# Reading an antibody interface on a PRC-barrel protein

The binder, an antibody Fv, covers a patch of a PRC-barrel domain-containing protein where strands and loops mix hydrophobic side chains with acidic ones.

Target sequence: MIQMPPSGFGREILNRPILDGAGDTLGYLSDFIFDPRSGKVVSLLVLISEELDPALLPWPVKKGLLEVPVEEVAEISNAIRLHQ

Starting design: VH: DVQLVESGGGLVQPGGSRKLSCAASGFTFSKYDMHWVRQAPEMGLEWVAYINHNSYVIYYGDTVKGRFTISRDNPKNTLFLQMTSLRSEDTAMYYCARALGEYSLIRRGMDYWGQGTSVTVSS VL: NIMLTQSPSSLAVSAGERVTMSCKSTQSLYYPYAKKNRLAWYQQKPGQSPKLLIYWASTRDSGVPDRFTGSGSGTDFTLTINSVQPEDLAVYYCHQNMMPSTFGGGTKLEIK

Structure prediction before any mutation:
């Protein structure tokens, strides 16, 4: 798909792995939360493995999805790397 | 009946290239992360590369980074290792190995290994 | 990169004896989000491919005899064979899975 930078289809990054600061996979991108007033992405919603303990994760889990603030994103490529 | 069969080894000259294959059967290949591990003659094990089930997460050992490429063809149940710029220290038995657990994010270990394919880099 | 140091490099014991071997990591292998140490133990018998014994430091893989026990956390890990059998003749490797992954140098176990 050809798009002008910085634009792109949001669905193209769905299902990409979310990597923590150590490069370990926390889960896969499932959805976003947007602010309807600004149109900006606020958070990534991450489907996490049942092997992870939600109580030990640094961000809240709501309806089975880890809610990662967008400012935690360090890099987007084939994977979405977080700062921490 | 899990089975992993490596092929594509042999004699190659320094600076040459070789592509190894690993044919998987007896399990749903597309649900499992995979590794390459090598062992030089009379030496210990050296981890070479990792690829997750959908190829989005790939890691290499420092000694092969930039020269080797791990890949997989899930429809064909096949794992690959493309080797380039081969050196004498790359001489080893090369094993493919399956990571334990379907879609596992908390890596356990490598529960099934092939018999290996031998690569000899010699002038 | 995380380095693993195994000791001793080799040992010889009589069948029925208890054996312990050490694996020390230069960095913690503890993954706090799951409370697991990403350390595994492998057995390699002469002329064979490696076989998984223990993962997450202390969990035996399916079919592994209970005489094999893994313990330790963080940086210090131990494999114990409570009553060594003749078929346990092998080299034992520890392996860390905190990418990039590494193996220890191995401990060779011989049976007198």

Numbering runs sequentially along each chain, and binder residues are marked heavy or light. Each step makes substitutions in the parent, the best design so far. All structures and outcomes here are computed, not measured.

## CDR-H2, CDR-L1 and their neighbours

Q: Step 1. Is heavy Y59D bad news for binding?

A: Yes, predicted binding suffers. The tyrosine in CDR-H2 hydrogen-bonds to the backbone of target G23, while the aspartate variant has no reliable pose. A negative charge near target D24 is probably unwelcome.

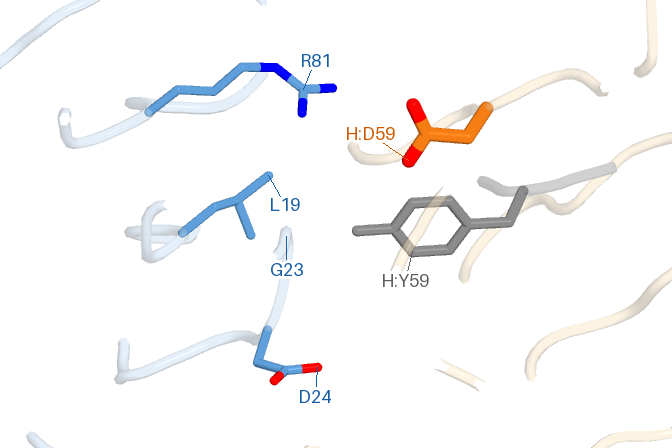
Heavy Y59D near target G23 and D24, with the old side chain gray, the new one orange and target residues blue. Here and below, any dashes link polar atoms that lie close in one sampled model; the text counts only contacts that most of the models share.

Q: Step 2. Might light R38K make this a weaker binder?

A: It is predicted to be stronger, in fact, and becomes the parent. The arginine in CDR-L1 lies against target D24 and forms a salt bridge with it. Lysine keeps only the bridge, so the slimmer cation may simply fit better.

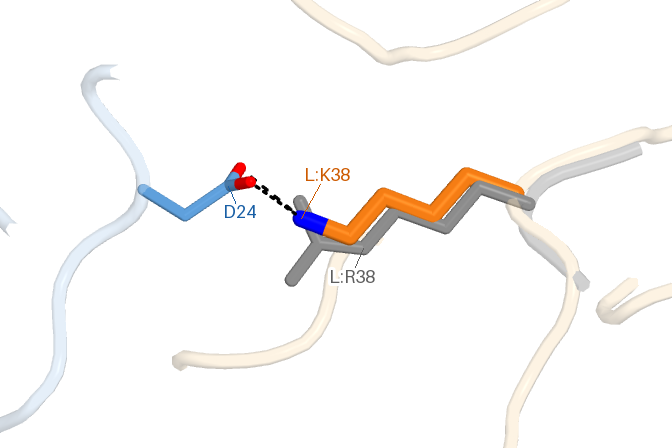
Light R38K beside target D24.

Q: Step 3. Briefly: heavy L105R + light Y33F and binding?

A: The pair greatly impairs predicted binding, leaving no dependable pose. In the parent, heavy L105 in CDR-H3 rests on target T25, Y28 and S49, and light Y33 on target L26, L57 and P58. Either the bulky arginine or the missing hydroxyl could be responsible.

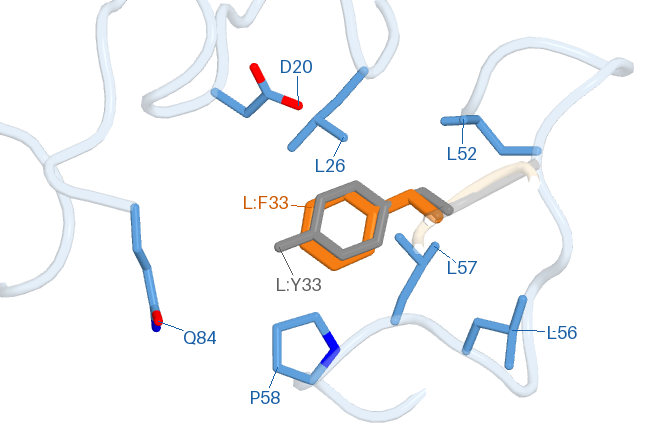
Light Y33F near target L26, L57 and P58.

Q: Step 4. Does heavy Y56N strengthen, weaken or preserve binding?

A: It weakens it, by this estimate. Asparagine keeps the tyrosine's contacts with target P17 and N78 but loses R16. Nearby, hydrogen bonds from heavy H53 and Y59 disappear while heavy R107 gains others. A short polar side chain may cover the proline poorly, though these mixed changes leave the cause open.

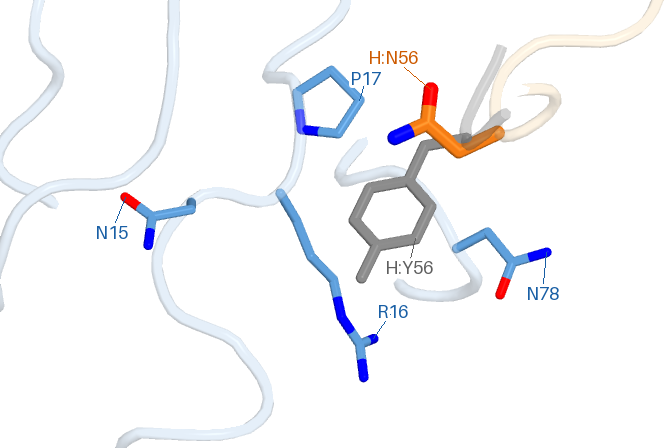
Heavy Y56N near target R16, P17 and N78.

Q: Step 5. A colleague thinks heavy Y59D, now alongside light K38, binds more poorly than the parent. Is that true?

A: Yes, the prediction is far poorer. Again, replacing the tyrosine that bonds to target G23 leaves no trustworthy pose, reinforcing the case against an acid here.

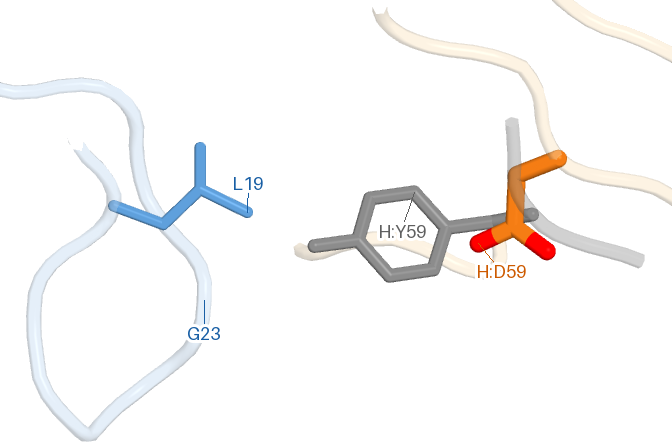
Heavy Y59D near target L19 and G23.

Q: Step 6. After heavy Y56Q + light A34K, how well does the design bind?

A: Probably better than before, and both are carried forward. Glutamine touches only target P17. Light A34 hardly reaches the target, whereas lysine hydrogen-bonds to the backbone of target E51, bringing positive charge near an acid. That is a plausible source of the gain, but other contacts shift too, and this step cannot separate the substitutions.

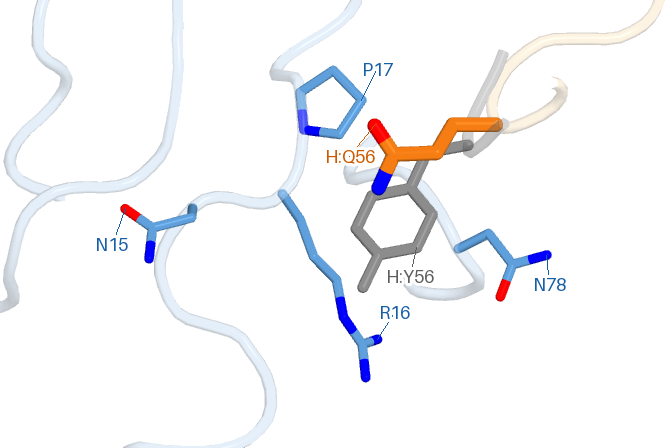
Heavy Y56Q near target R16, P17 and N78.

## Around the target's acidic loops

Q: Step 7. Does heavy Y59Q + heavy R107Y spell trouble for binding?

A: Yes, predicted binding suffers badly, and no pose is credible. In the parent, heavy Y59 leans on target G23, while heavy R107 bonds to the backbone of target A22 and G23 and pairs with D24. Changing both may disturb too much of the hold on this loop.

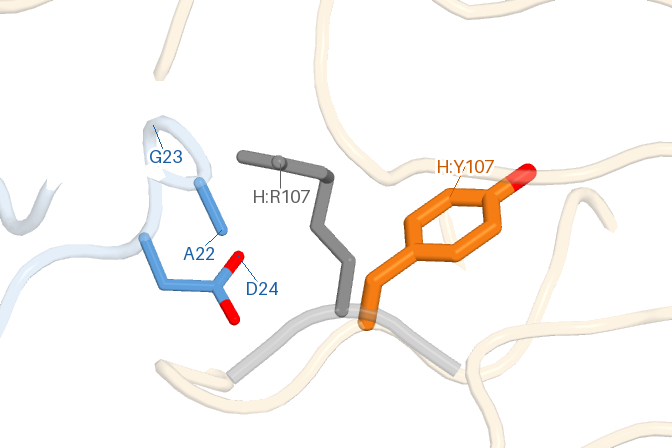
Heavy R107Y near target A22, G23 and D24.

Q: Step 8. I wonder, does light Y33D make the binder weaker?

A: Yes, much weaker in the prediction, with no settled pose. The tyrosine ring covers target D20, L26, L57 and P58. Aspartate offers little to that largely hydrophobic patch and probably repels D20.

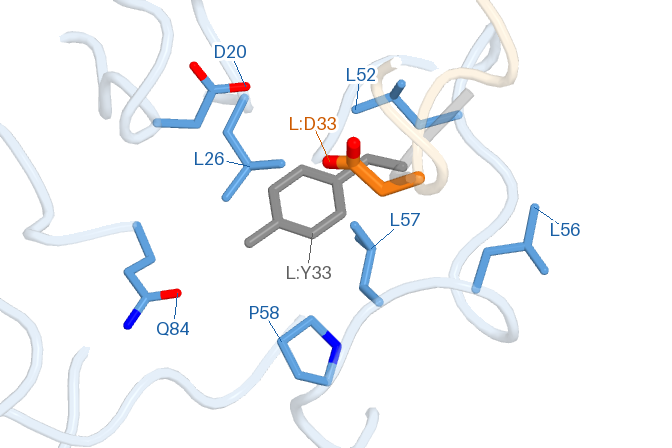
Light Y33D near target D20, L26, L57 and P58.

Q: Step 9. In short: heavy R107P + light Y31V and binding?

A: They sharply impair predicted binding, and the pose becomes uncertain. Proline has neither the arginine's charge nor a backbone NH, and may distort CDR-H3. Valine cannot make light Y31's hydrogen bond to target D20, and has less surface to lay on A22 and D24. Either change could be to blame.

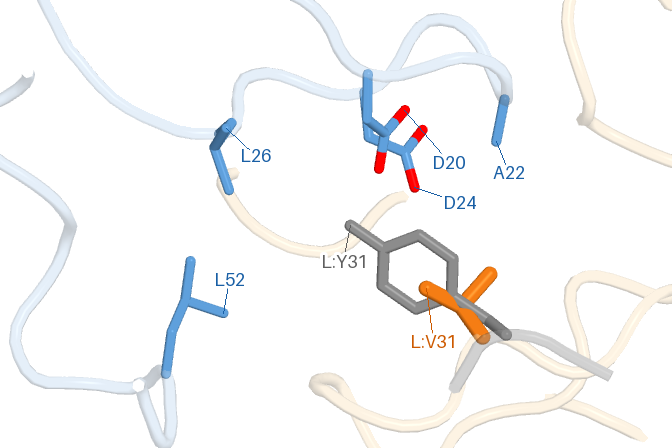
Light Y31V near target D20, A22 and D24.

Q: Step 10. What is your best estimate of how heavy L105K affects binding?

A: It strengthens it, by this estimate, and joins the parent. Leucine sits against target T25, Y28 and S49, with backbone bonds to T25 and E51. Lysine only grazes target D24 and E51 in this model, so direct contacts do not explain the gain. Longer-range attraction to those acids might.

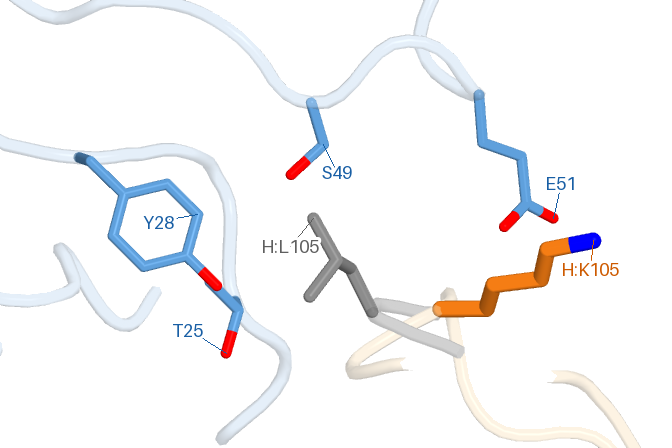
Heavy L105K near target T25, Y28, S49 and E51.

## The target's P17 strand and adjoining loops

Q: Step 11. Is my colleague right that heavy V57I + light M99I binds more poorly than the parent?

A: No, it is predicted to bind more strongly, and both are kept. Heavy I57 meets target P17 and L19 as valine does, perhaps filling the space better with its extra carbon. Light I99 in CDR-L3 loses methionine's backbone bond to target A22. Elsewhere, heavy K105 settles against target E51 and light K34 against L52, so the credit cannot be assigned.

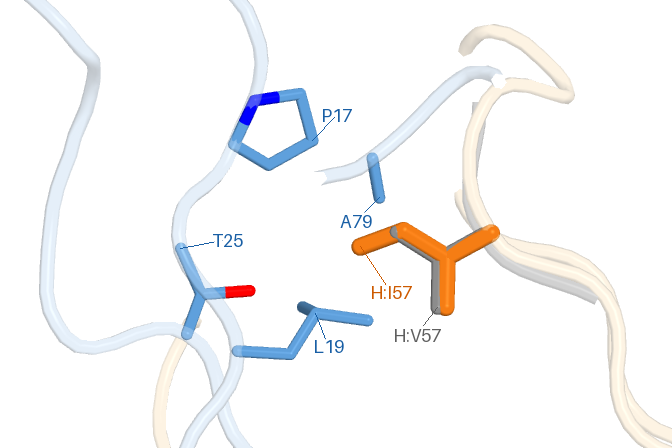
Heavy V57I near target P17 and L19.

Q: Step 12. How well does the design bind after heavy Q56L?

A: Probably about as well as before, so the parent stays. Leucine keeps glutamine's contact with target P17 and adds N78, suggesting that this position does not need a polar tip.

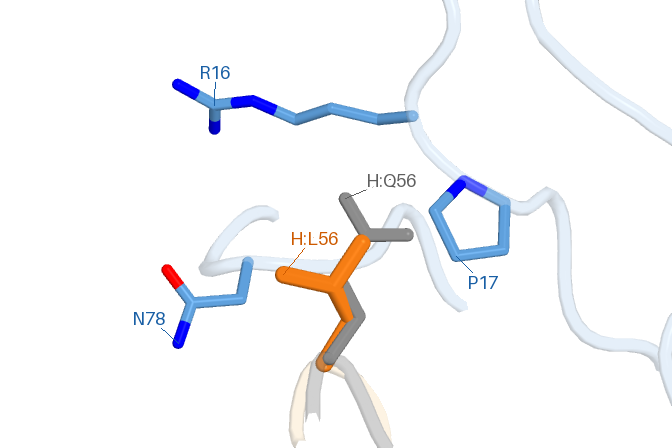
Heavy Q56L near target P17 and N78.

Q: Step 13. Frankly, is heavy I57L + heavy I106Y bad news?

A: Yes, predicted binding falls steeply. Heavy L57 keeps target L19 but loses P17. Heavy Y106 keeps target L52 but loses isoleucine's contacts with D24 and E51, including a backbone bond. Heavy Y59 also comes away from target G23. Both sites may prefer isoleucine's shape, though neither is tested alone.

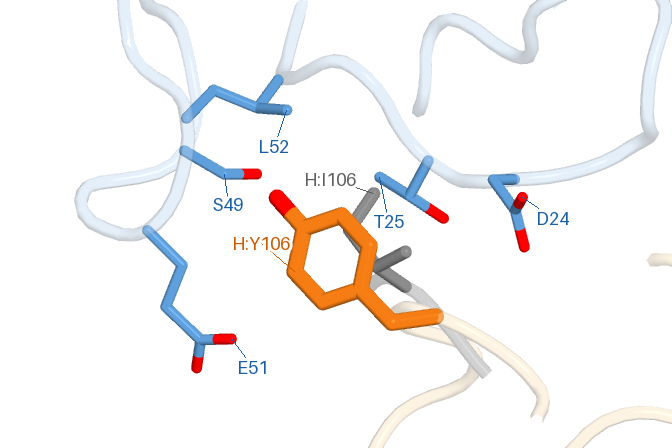
Heavy I106Y near target D24, E51 and L52.

Q: Step 14. Could you tell me whether heavy Y59L weakens the binder?

A: It is predicted to be equivalent, and the parent stands. Leucine gives up the hydrogen bond to target G23 and scarcely touches it, while heavy R107 and light I99 gain bonds to the same loop. The tyrosine's bond thus seems dispensable, which points to aspartate itself as the problem in steps 1 and 5.

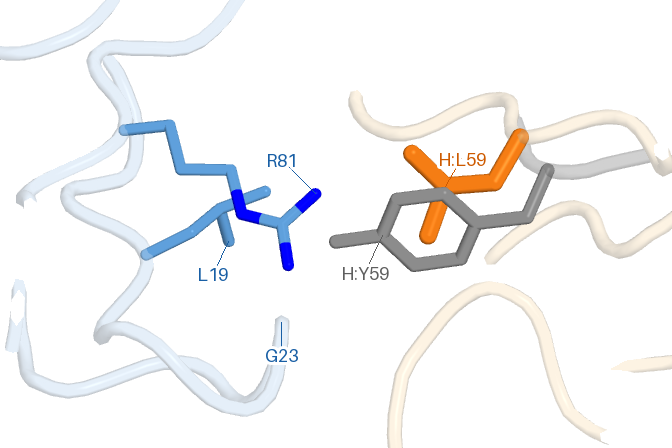
Heavy Y59L near target L19 and G23.

Q: Step 15. Briefly: heavy Q56Y and binding?

A: There is no clear predicted effect, so glutamine stays. The restored tyrosine touches target N78 as well as P17, while light K34 slips off target L52. This tie suggests that light A34K supplies the gain in step 6.

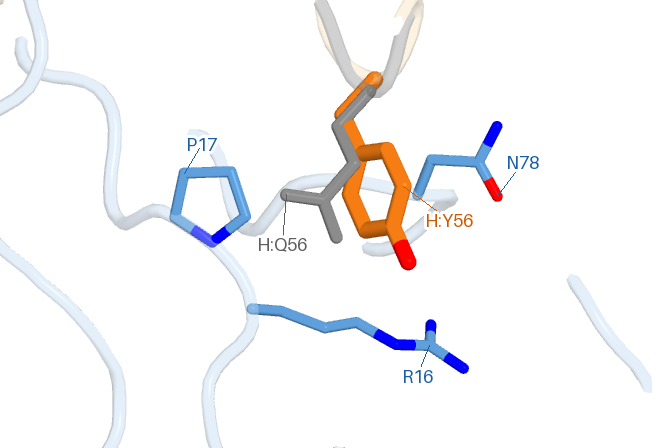
Heavy Q56Y near target P17 and N78.

Q: Step 16. Would you expect heavy Y59W + light K34T to strengthen, weaken or preserve binding?

A: The pair weakens it, by this estimate. Tryptophan leaves target G23 for R81. Threonine lacks lysine's charge and reach, losing the bond to target E51's backbone and only brushing L52. The result fits a useful role for light K34, but tryptophan's bulk may also matter.

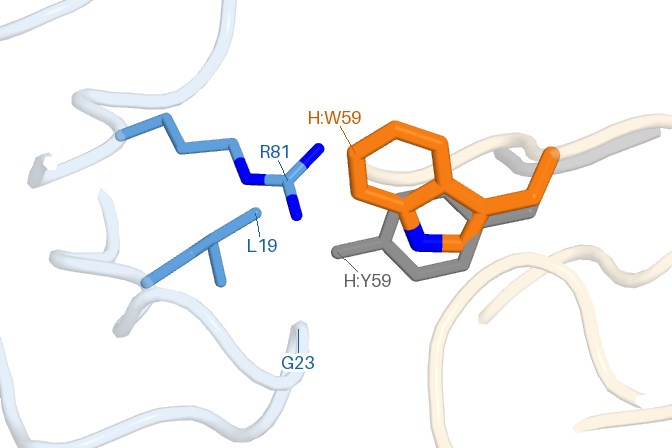
Heavy Y59W near target G23 and R81.

## CDR-H3 and CDR-L3

Q: Step 17. My colleague thinks heavy R107M + light M98F binds more poorly than the parent. Do you agree?

A: No, predicted binding is comparable, and the parent is retained. Heavy M107 loses the salt bridge to target D24 and the bond to A22, but keeps its backbone bond to D24. Light F98 rests on target A22 as methionine does, and light I99 gains contacts with A22 and G23. Either the arginine is dispensable or the other changes compensate.

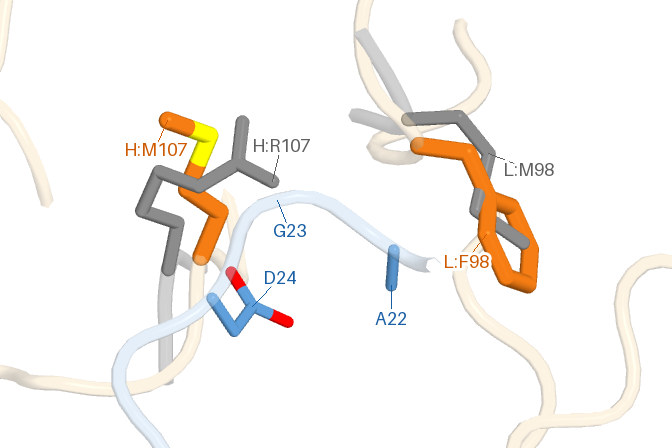
Heavy R107M + light M98F near target A22, G23 and D24.

Q: Step 18. After heavy Y103E, how well does the design bind?

A: Probably far less well, so it is dropped. The tyrosine only skims target E51, and glutamate makes no lasting contact, while heavy I106 loses its packing against E51. Such small changes hardly explain the loss. Charge repulsion or an altered CDR-H3 shape could.

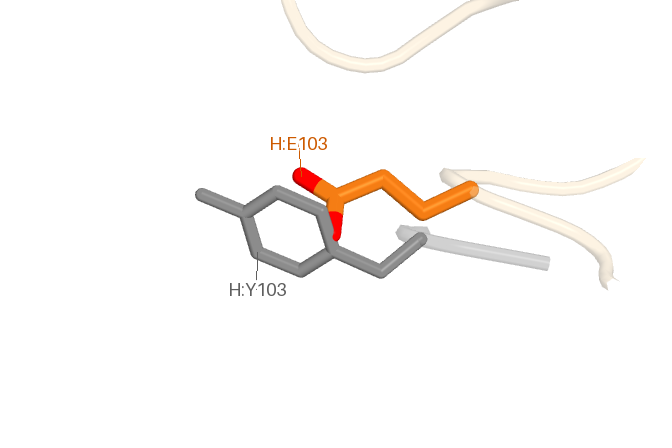
Heavy Y103E, with no target residue close enough to be drawn.

## What this target wants from a binder

The best design comes from step 11 and carries heavy Y56Q + V57I + L105K and light A34K + R38K + M99I. It is predicted to bind far better than the start, with a confidently modelled interface.

Final design: VH: DVQLVESGGGLVQPGGSRKLSCAASGFTFSKYDMHWVRQAPEMGLEWVAYINHNSQIIYYGDTVKGRFTISRDNPKNTLFLQMTSLRSEDTAMYYCARALGEYSKIRRGMDYWGQGTSVTVSS VL: NIMLTQSPSSLAVSAGERVTMSCKSTQSLYYPYKKKNKLAWYQQKPGQSPKLLIYWASTRDSGVPDRFTGSGSGTDFTLTINSVQPEDLAVYYCHQNMIPSTFGGGTKLEIK

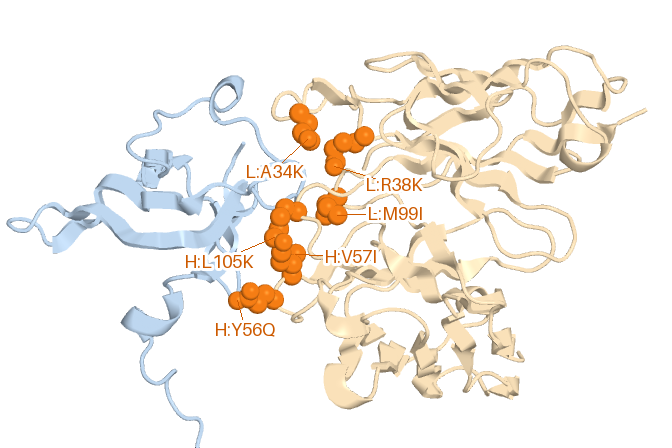
The whole final complex, with the target pale blue, the binder pale orange and side chains that differ from the start as orange spheres.

The predictions favor lysines facing the target's acidic loops: light K38 at target D24, and light K34 and heavy K105 by target E51. In the final model, heavy K105 also lies along target T25, Y28 and S49. Heavy R107 pairs with target D24 too, though methionine is tolerated alongside light F98.

They also favor keeping the shape-matched contacts: light Y33 over target L26, L57 and P58, light Y31 at target D20, heavy I57 on target P17 and L19, and heavy I106 against target E51 and L52. Most of that evidence comes from paired substitutions. There is more freedom at heavy 56, which accepts glutamine, leucine or tyrosine, and heavy 59, which accepts tyrosine or leucine.

Above all, the predictions argue against adding acids, which fare poorly at heavy 59, heavy 103 and light 33. Asparagine at heavy 56 is also disfavored, and paired results suggest caution with arginine at heavy 105, tyrosine at heavy 106, and tyrosine or proline at heavy 107.